# Fitting a minibinder to a DUF7668 surface

A tryptophan sits in a loop of our target, a DUF7668 domain-containing protein, beside a helix bearing leucine and valine. Nearby strands add aromatic rings and glutamates, making a site that is partly greasy and partly acidic. Here we compare mutants of a 71-residue helical minibinder against that surface. None of these binders has been made or assayed, so every structure and binding effect is a prediction.

Target sequence: MLKRVLGKEEDMIRAFAKEIVDSIADGRYEEIARNVDDMQNWDIELLKEVIESFKEDNEFEQIDRFDVECTFRPVYKDGSVYQQESFYHFNDGSGIAYEYALTTDGEPNDLTLSVEFHVEGDYLKVIFESGITVL

Starting binder: MSNRTMLKRLRVNFENMGSEPLPELGREVEAALVAAEADPDSDELVRAAHRAVIRYFDRYLAQKMNFPLRR

Here is the predicted structure of the unmutated complex.
């Protein structure tokens, strides 16, 4: 669980996401399961199978670490710019869904990290609902 | 990603959301998943299951987060 700091919840989520993304990049899948409060129906073996088969099928040698800058920045018709990360706040205030586009060599590779953070008192509970998606 | 791995992922995604929020659409997703799971070598059935789960996910998020449906 992540202890909430007023006004800094997105910064805390981003710091957590860095740990998950770096674990994916390093192939440390067991570390991901230790940092998530509820894997639900996901397990380490399926997570590894999804990610590694995706890399093999696309001949990607790596998934970028969090600090690698995403170079894909199209501007949409409404003037907004593509964002690698997205925060979606639940209507009832009970949580936040976070999406992060994984990249290879700085370009989105169609694999997306999708994690929910549910409010439980002074803490955020980390839920692996969608986990990893492929567009 | 192999069709079998894709179906495992799609099944997990759907089960984590549950069918109770959108029961009619959930029945359609379940039917598509069952059909593809019975014939995983069928690219057509696997693509149909993929589309059904994505459609369900978009509707599920629209209810939960009050943002417009994508088309």
């Amino acid at each position: 669980m992540l202890k909430r700091v007023l006004g800094k919840e997105e910064d805390m989520i981003r710091a957590f996401a860095k740990e998950i993304v770096d674990s994916i990049a390093d192939g440390r899948y067991e570390e991901i399961a230790r940092n998530v409060d509820d894997m639900q129906n996901w397990d380490i073996e399926l997570l590894k199978e999804v990610i590694e088969s995706f890399k093999e099928d696309n001949e990607f040698e790596q998934i970028d670490r969090f600090d690698v800058e995403c170079t894909f920045r199209p501007v949409y018709k409404d003037g907004s710019v593509y964002q690698q990360e997205s925060f979606y706040h639940f209507n009832d205030g009970s949580g936040i869904a976070y999406e992060y586009a994984l990249t290879t060599d700085g370009e989105p590779n169609d694999l997306t990290l999708s994690v929910e953070f549910h409010v439980e008192g002074d803490y955020l509970k980390v839920i692996f609902e969608s986990g990893i998606t492929v567009l | 990603m192999s069709n079998r791995t894709m179906l495992k992922r799609l099944r997990v995604n759907f089960e984590n959301m549950g069918s109770e929020p959108l029961p009619e659409l959930g029945r359609e997703v379940e039917a598509a998943l069952v059909a593809a799971e019975a014939d995983p070598d069928s690219d057509e059935l696997v693509r149909a299951a993929h589309r059904a789960v994505i459609r369900y996910f978009d509707r599920y998020l629209a209810q939960k987060m009050n943002f417009p449906l994508r088309r």

The binder's first helix lies against target Trp42, Leu46 and Val50, while the end of its third helix and the following loop reach target Tyr88, Phe90 and Asn91. Each mutant is built on the running best and compared with it. Residues belong to the binder unless marked as the target's.

## The first helix and the end of the third

What happens with Asn16His in the first helix and Gln63His in the third? Predicted affinity decreases, and the starting design stays. Asn16 hydrogen-bonds to target Asn41 and the backbone of target Glu129, while the Gln63 backbone bonds to target Asn91. The mutant cannot be placed reliably on the target, so what either histidine does is unknown.

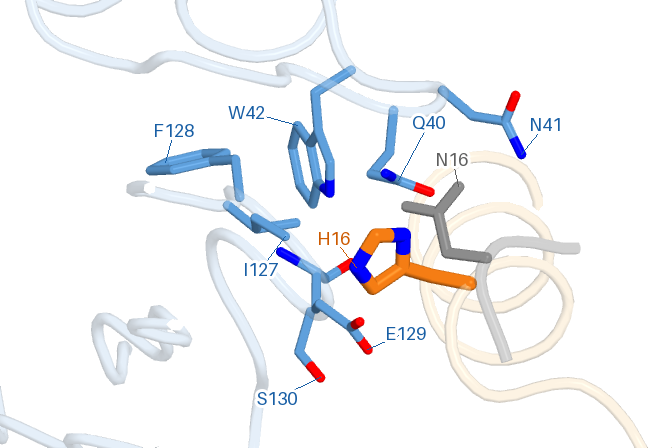
Asn16His, with the old side chain in gray, the new in orange and target residues, including Gln40, Asn41 and Glu129, in blue. Dashes in these pictures mark polar contacts in a single prediction; the text follows the consensus of the predictions, so the two can differ.

How do the first-helix replacements Lys8Arg and Arg9Met fare? They are predicted to strengthen binding greatly, and both enter the running best. Arg8 keeps the lysine's salt bridge to target Glu49. Met9 rests against target Trp42, Val50 and Val134, as the arginine does, and adds target Thr133. An uncharged chain plausibly suits this greasy patch better, though the pair shares the credit.

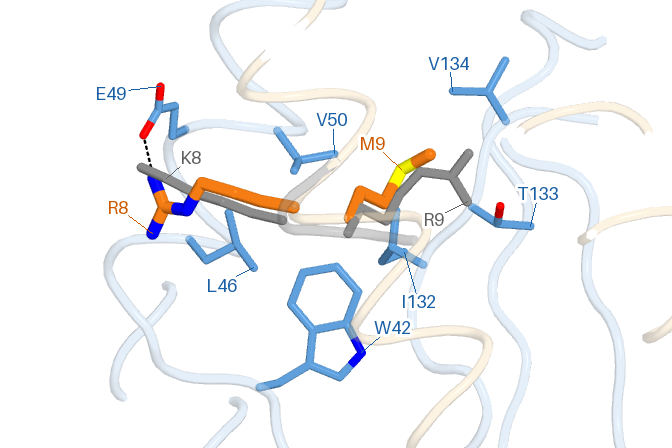
Arg9Met and Lys8Arg beside target Trp42, Glu49, Val50 and Val134.

What about Asn13Phe in the first helix with Lys64Gln in the third? The modelled interface deteriorates sharply. Phenylalanine touches target Ser130 and Thr133 but cannot reproduce the asparagine's hydrogen bonds to target Thr133 and the backbone of target Ser130 and Ile132. Gln64 gives up a salt bridge to target Glu116 and contact with target Phe90. Either loss could matter.

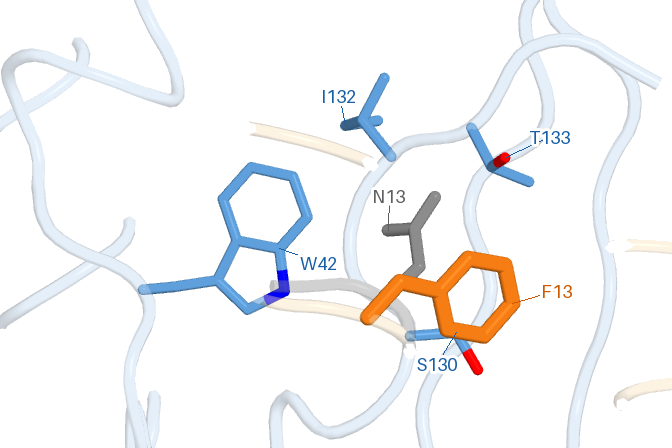
Asn13Phe near target Ser130, Ile132 and Thr133.

## The third helix and the tail

Does Phe67Tyr, in the tail loop after the third helix, make a difference? Predicted affinity increases, and this mutant becomes the running best. The phenylalanine has no lasting partner, whereas tyrosine lies against target Tyr88 and Glu99 and hydrogen-bonds to the latter. Its hydroxyl probably helps settle the ring on these strands.

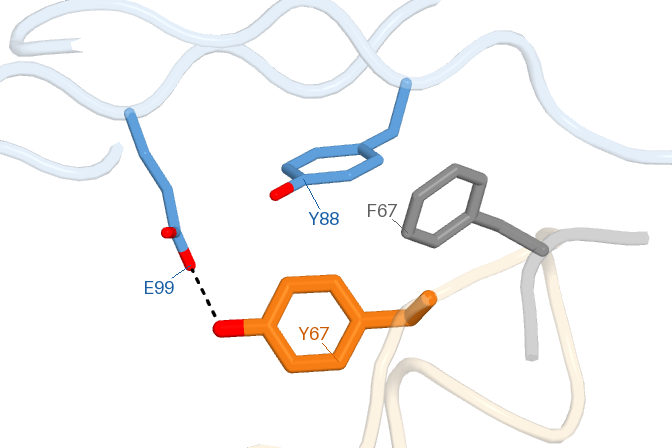
Phe67Tyr with target Tyr88 and Glu99, the old binder overlaid on the new pose.

What does Leu61Phe do in the third helix? It is predicted to be tolerated, with no clear gain, so leucine stays. Leucine only grazes target Glu99 and Glu116, and the ring makes similarly faint contact with target Ser114 and Glu116. The extra bulk seems to find little to grip.

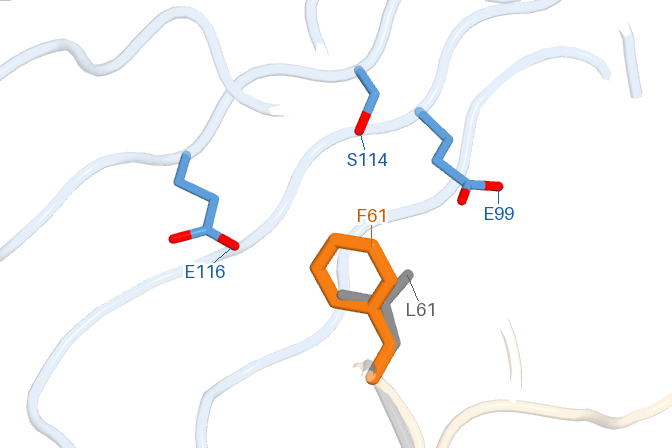
Leu61Phe near target Glu99, Ser114 and Glu116.

How does Glu15Lys in the first helix combine with His50Phe in the third? The pair is predicted to weaken binding. Lys15 makes fuller contact with target Asn41 than the glutamate does. Phe50 still touches target Val134 but lacks the ring nitrogens that let histidine hydrogen-bond to that residue's backbone, a plausible source of the decline.

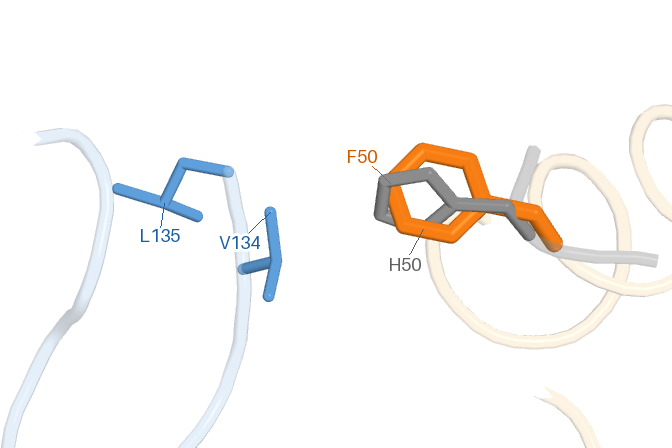
His50Phe beside target Val134 and Leu135.

What follows from Lys64Arg and Met65Tyr, where the third helix meets the tail? The combination is computed to be unfavorable. Arg64 preserves the salt bridge to target Glu116. Met65 nestles against target Tyr88, Phe90 and Ala97, but tyrosine misses the alanine, and Tyr67 loses its hydrogen bond to target Glu99. A rigid ring may fit here less comfortably than a flexible chain.

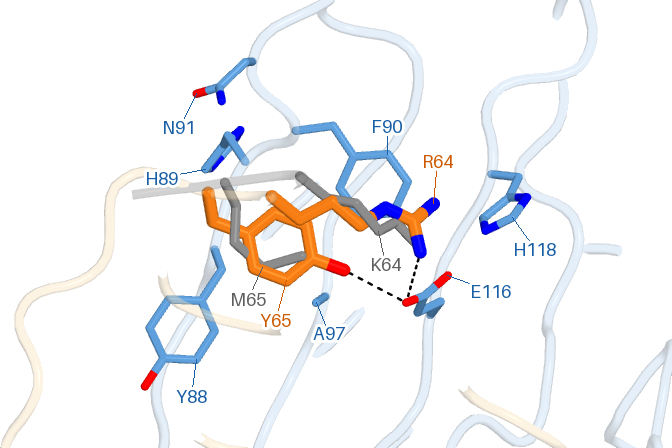
Met65Tyr and Lys64Arg with target Tyr88, Phe90, Ala97 and Glu116.

And His50Leu in the third helix with Asn66Leu in the tail? Predicted affinity decreases steeply. Position 66 goes from marginal contact to a bond between its backbone and target Asn91. Leu50, however, hardly reaches target Val134, and its side chain cannot hydrogen-bond there. Suspicion again falls on losing the histidine, although that change is not isolated.

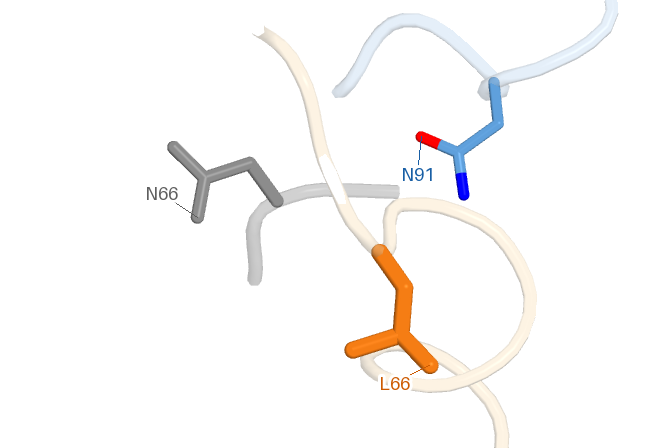
Asn66Leu beside target Asn91, with the old binder superimposed on the new pose.

What if Ile54Ala shrinks a third-helix side chain while Met65Phe enlarges one in the tail? This is predicted to be highly damaging. Ala54 still touches target Leu135, and Phe65 keeps the methionine's partners while adding target His89, so the local contacts do not explain it. Changes elsewhere, including a lost bond from Asn13 to target Thr133, may reflect a shifted fit.

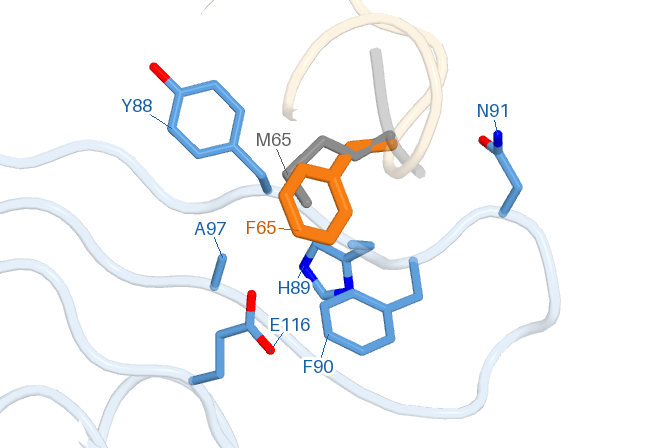
Met65Phe among target Tyr88, His89, Phe90 and Ala97.

How does the tail respond to Tyr67Gln and Arg70His? Predicted affinity is essentially unchanged, and neither is kept. Gln67 loses the tyrosine's contacts with target Tyr88 and Glu99. Meanwhile, position 70, previously unengaged, meets target Tyr76, and Tyr60 gains a hydrogen bond to target Glu116. These gains may offset the loss.

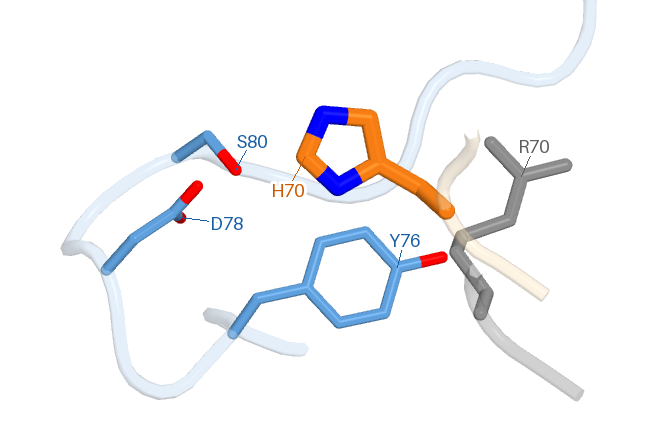
Arg70His near target Tyr76, Asp78 and Ser80, with the old binder laid over the new pose.

## The rim and the second helix

Does Glu15Ala matter in the first helix? It is computed to be neutral, leaving the running best as it is. Glutamate and alanine both merely brush target Asn41. The negative charge appears dispensable, which fits a role for His50Phe in the earlier decline without clearing Glu15Lys.

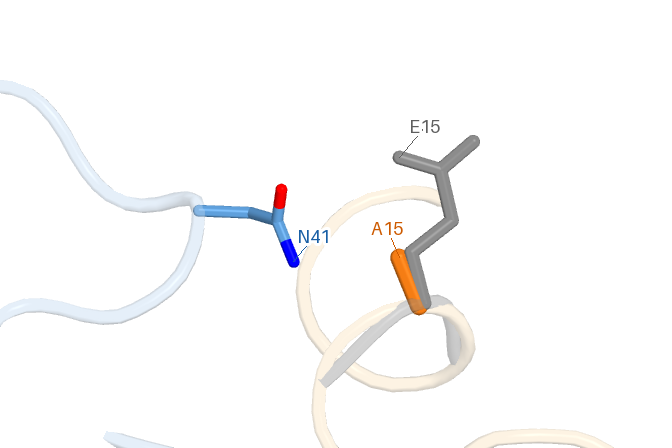
Glu15Ala next to target Asn41.

What about Arg27Ala in the second helix? Modelled binding stays about level, and Arg27 is retained. Neither side chain makes a persistent contact with the target, so trimming this one removes no evident interaction.

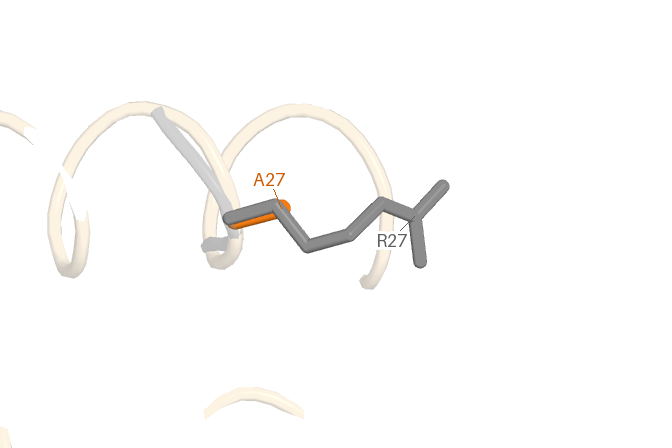
Arg27Ala, with no target residue close enough to draw.

## Across the target's strands

What comes of Ser42Asp, in a binder loop, together with Met65Tyr? The pair is predicted to weaken binding severely. Position 42 stays clear of the target either way. Tyr65 keeps the methionine's partners this time and hydrogen-bonds to target Glu116, but Tyr67 loses its hold on target Glu99. The ring may be disturbing its neighbor, though an indirect effect of Asp42 remains possible.

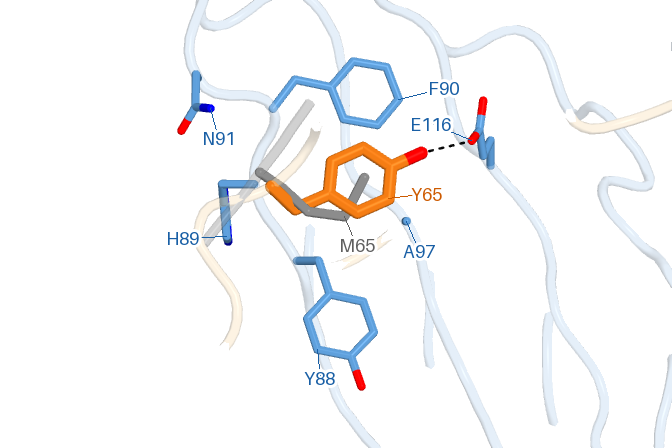
Met65Tyr with target Tyr88, Phe90, Ala97 and Glu116.

How does the third helix take His50Leu with Ile54Phe? The modelled interface deteriorates greatly. The new phenylalanine keeps the isoleucine's contact with target Leu135 and adds target Val134, but Leu50 again forfeits the bond to that valine's backbone. Added greasy contact apparently does not make up for the lost polar pairing.

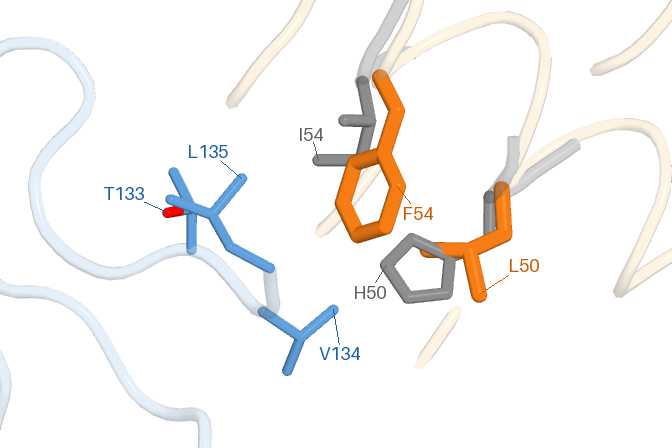
Ile54Phe and His50Leu against target Thr133, Val134 and Leu135.

What do Phe57Arg and Lys64Arg bring to the same helix? They are predicted to be advantageous, and both join the running best. Phe57 leans on target Ser130 and Leu135. Arg57 keeps the leucine contact, forms a salt bridge with target Glu99 and hydrogen-bonds to target Ser114 and Ser130. Arg64 still pairs with target Glu116 but leaves target Phe90. The new polar network is the likelier source of the gain, though Phe57Arg is never tried alone.

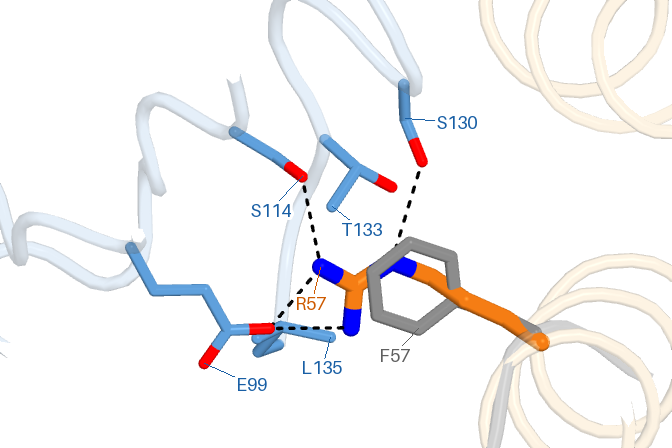
Phe57Arg among target Glu99, Ser114, Ser130 and Leu135.

## The second helix and the amino-terminal end

Does Glu24Asp in the second helix change anything? Predicted affinity holds steady, and the replacement is not adopted. It shortens the side chain while preserving its charge, and neither version engages the target consistently.

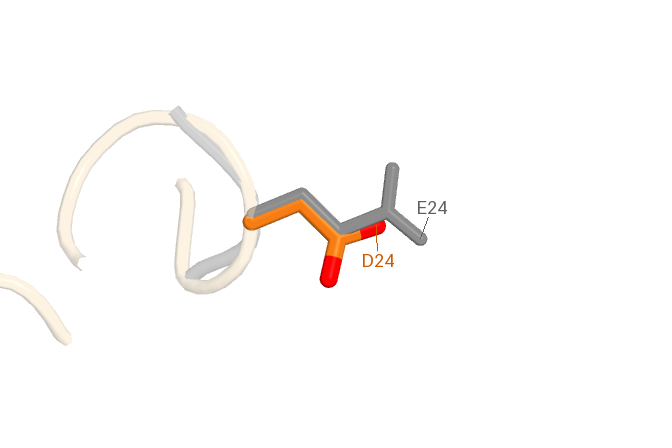
Glu24Asp, with no target residue within drawing range.

What happens with Met1Phe at the binder's tip? It is computed to be unfavorable, so methionine stays. Met1 lies along target Val50, Ser53 and Phe54. The ring leaves the serine and reaches target Leu111 and Val134, while the Ser2 backbone loses its bond to target Ser53. That trade may be costly, but the contacts give no clear explanation.

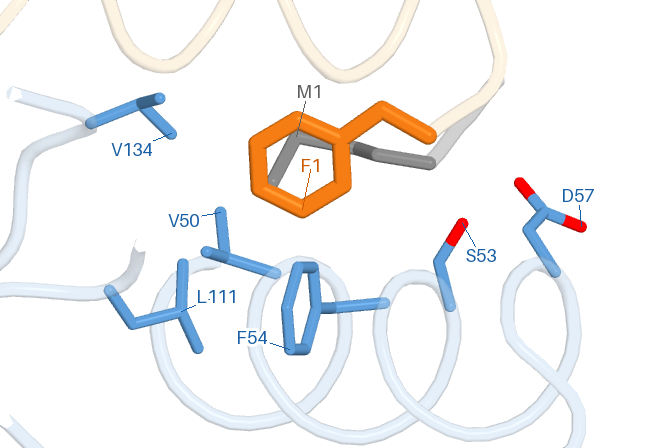
Met1Phe near target Val50, Ser53, Phe54, Leu111 and Val134.

How do Met9Leu and Val12Ala sit in the first helix? They are predicted to be tolerated, without displacing the running best. Leu9 keeps the methionine's hydrophobic partners but misses target Thr133. Ala12 stays on target Asn41 and Trp42 and lets go of target Leu46, while Arg8 gains a salt bridge to target Glu45. This suggests that a nonpolar chain at position 9 matters more than methionine itself.

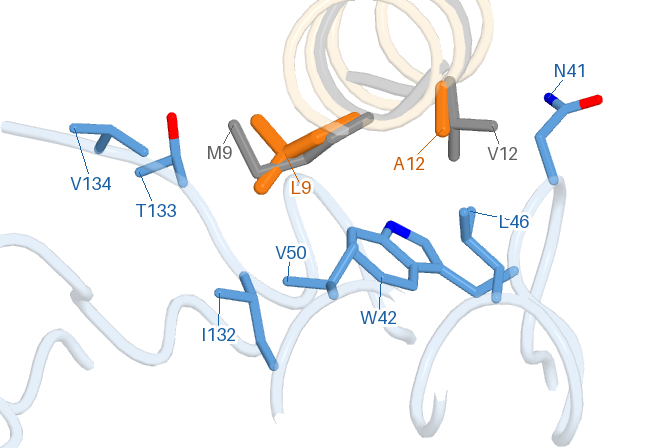
Met9Leu and Val12Ala beside target Asn41, Trp42, Leu46 and Val50.

## The whole interface

The best design overall carries Lys8Arg, Arg9Met, Phe57Arg, Lys64Arg and Phe67Tyr. Its interface is modelled with confidence, and its predicted binding is far better than that of the start.

Final binder: MSNRTMLRMLRVNFENMGSEPLPELGREVEAALVAAEADPDSDELVRAAHRAVIRYRDRYLAQRMNYPLRR

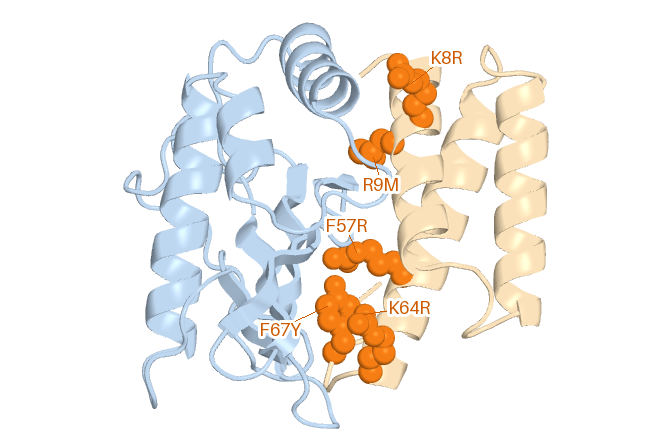
The final complex, with the target in pale blue, the binder in pale orange and side chains that differ from the start as orange spheres.

So what does this target want? Along the first helix, the predictions favor a nonpolar chain, methionine or leucine, at position 9 against target Trp42, Val50 and Val134. Polar partners surround it: a positive residue at 8 for target Glu49, and asparagines at 13 and 16 that hydrogen-bond to the target's backbone.

Along the third helix and tail, they favor histidine at 50 for the backbone of target Val134, isoleucine at 54 beside target Leu135, and positive chains at 57 and 64 facing target Glu99 and Glu116. Flexible Met65 suits the patch at target Tyr88, Phe90 and Ala97, and tyrosine is preferred to phenylalanine at 67.

The predictions argue against aromatic rings at 1 and 65, and against exchanging the hydrogen-bonding residues at 13 and 50 for greasy ones, although only position 1 among these is varied alone. Little is gained from the replacements tried at 15, 24, 27 and 61. The favored binder covers the target's hydrophobic patches while still supplying partners for its backbone and its glutamates.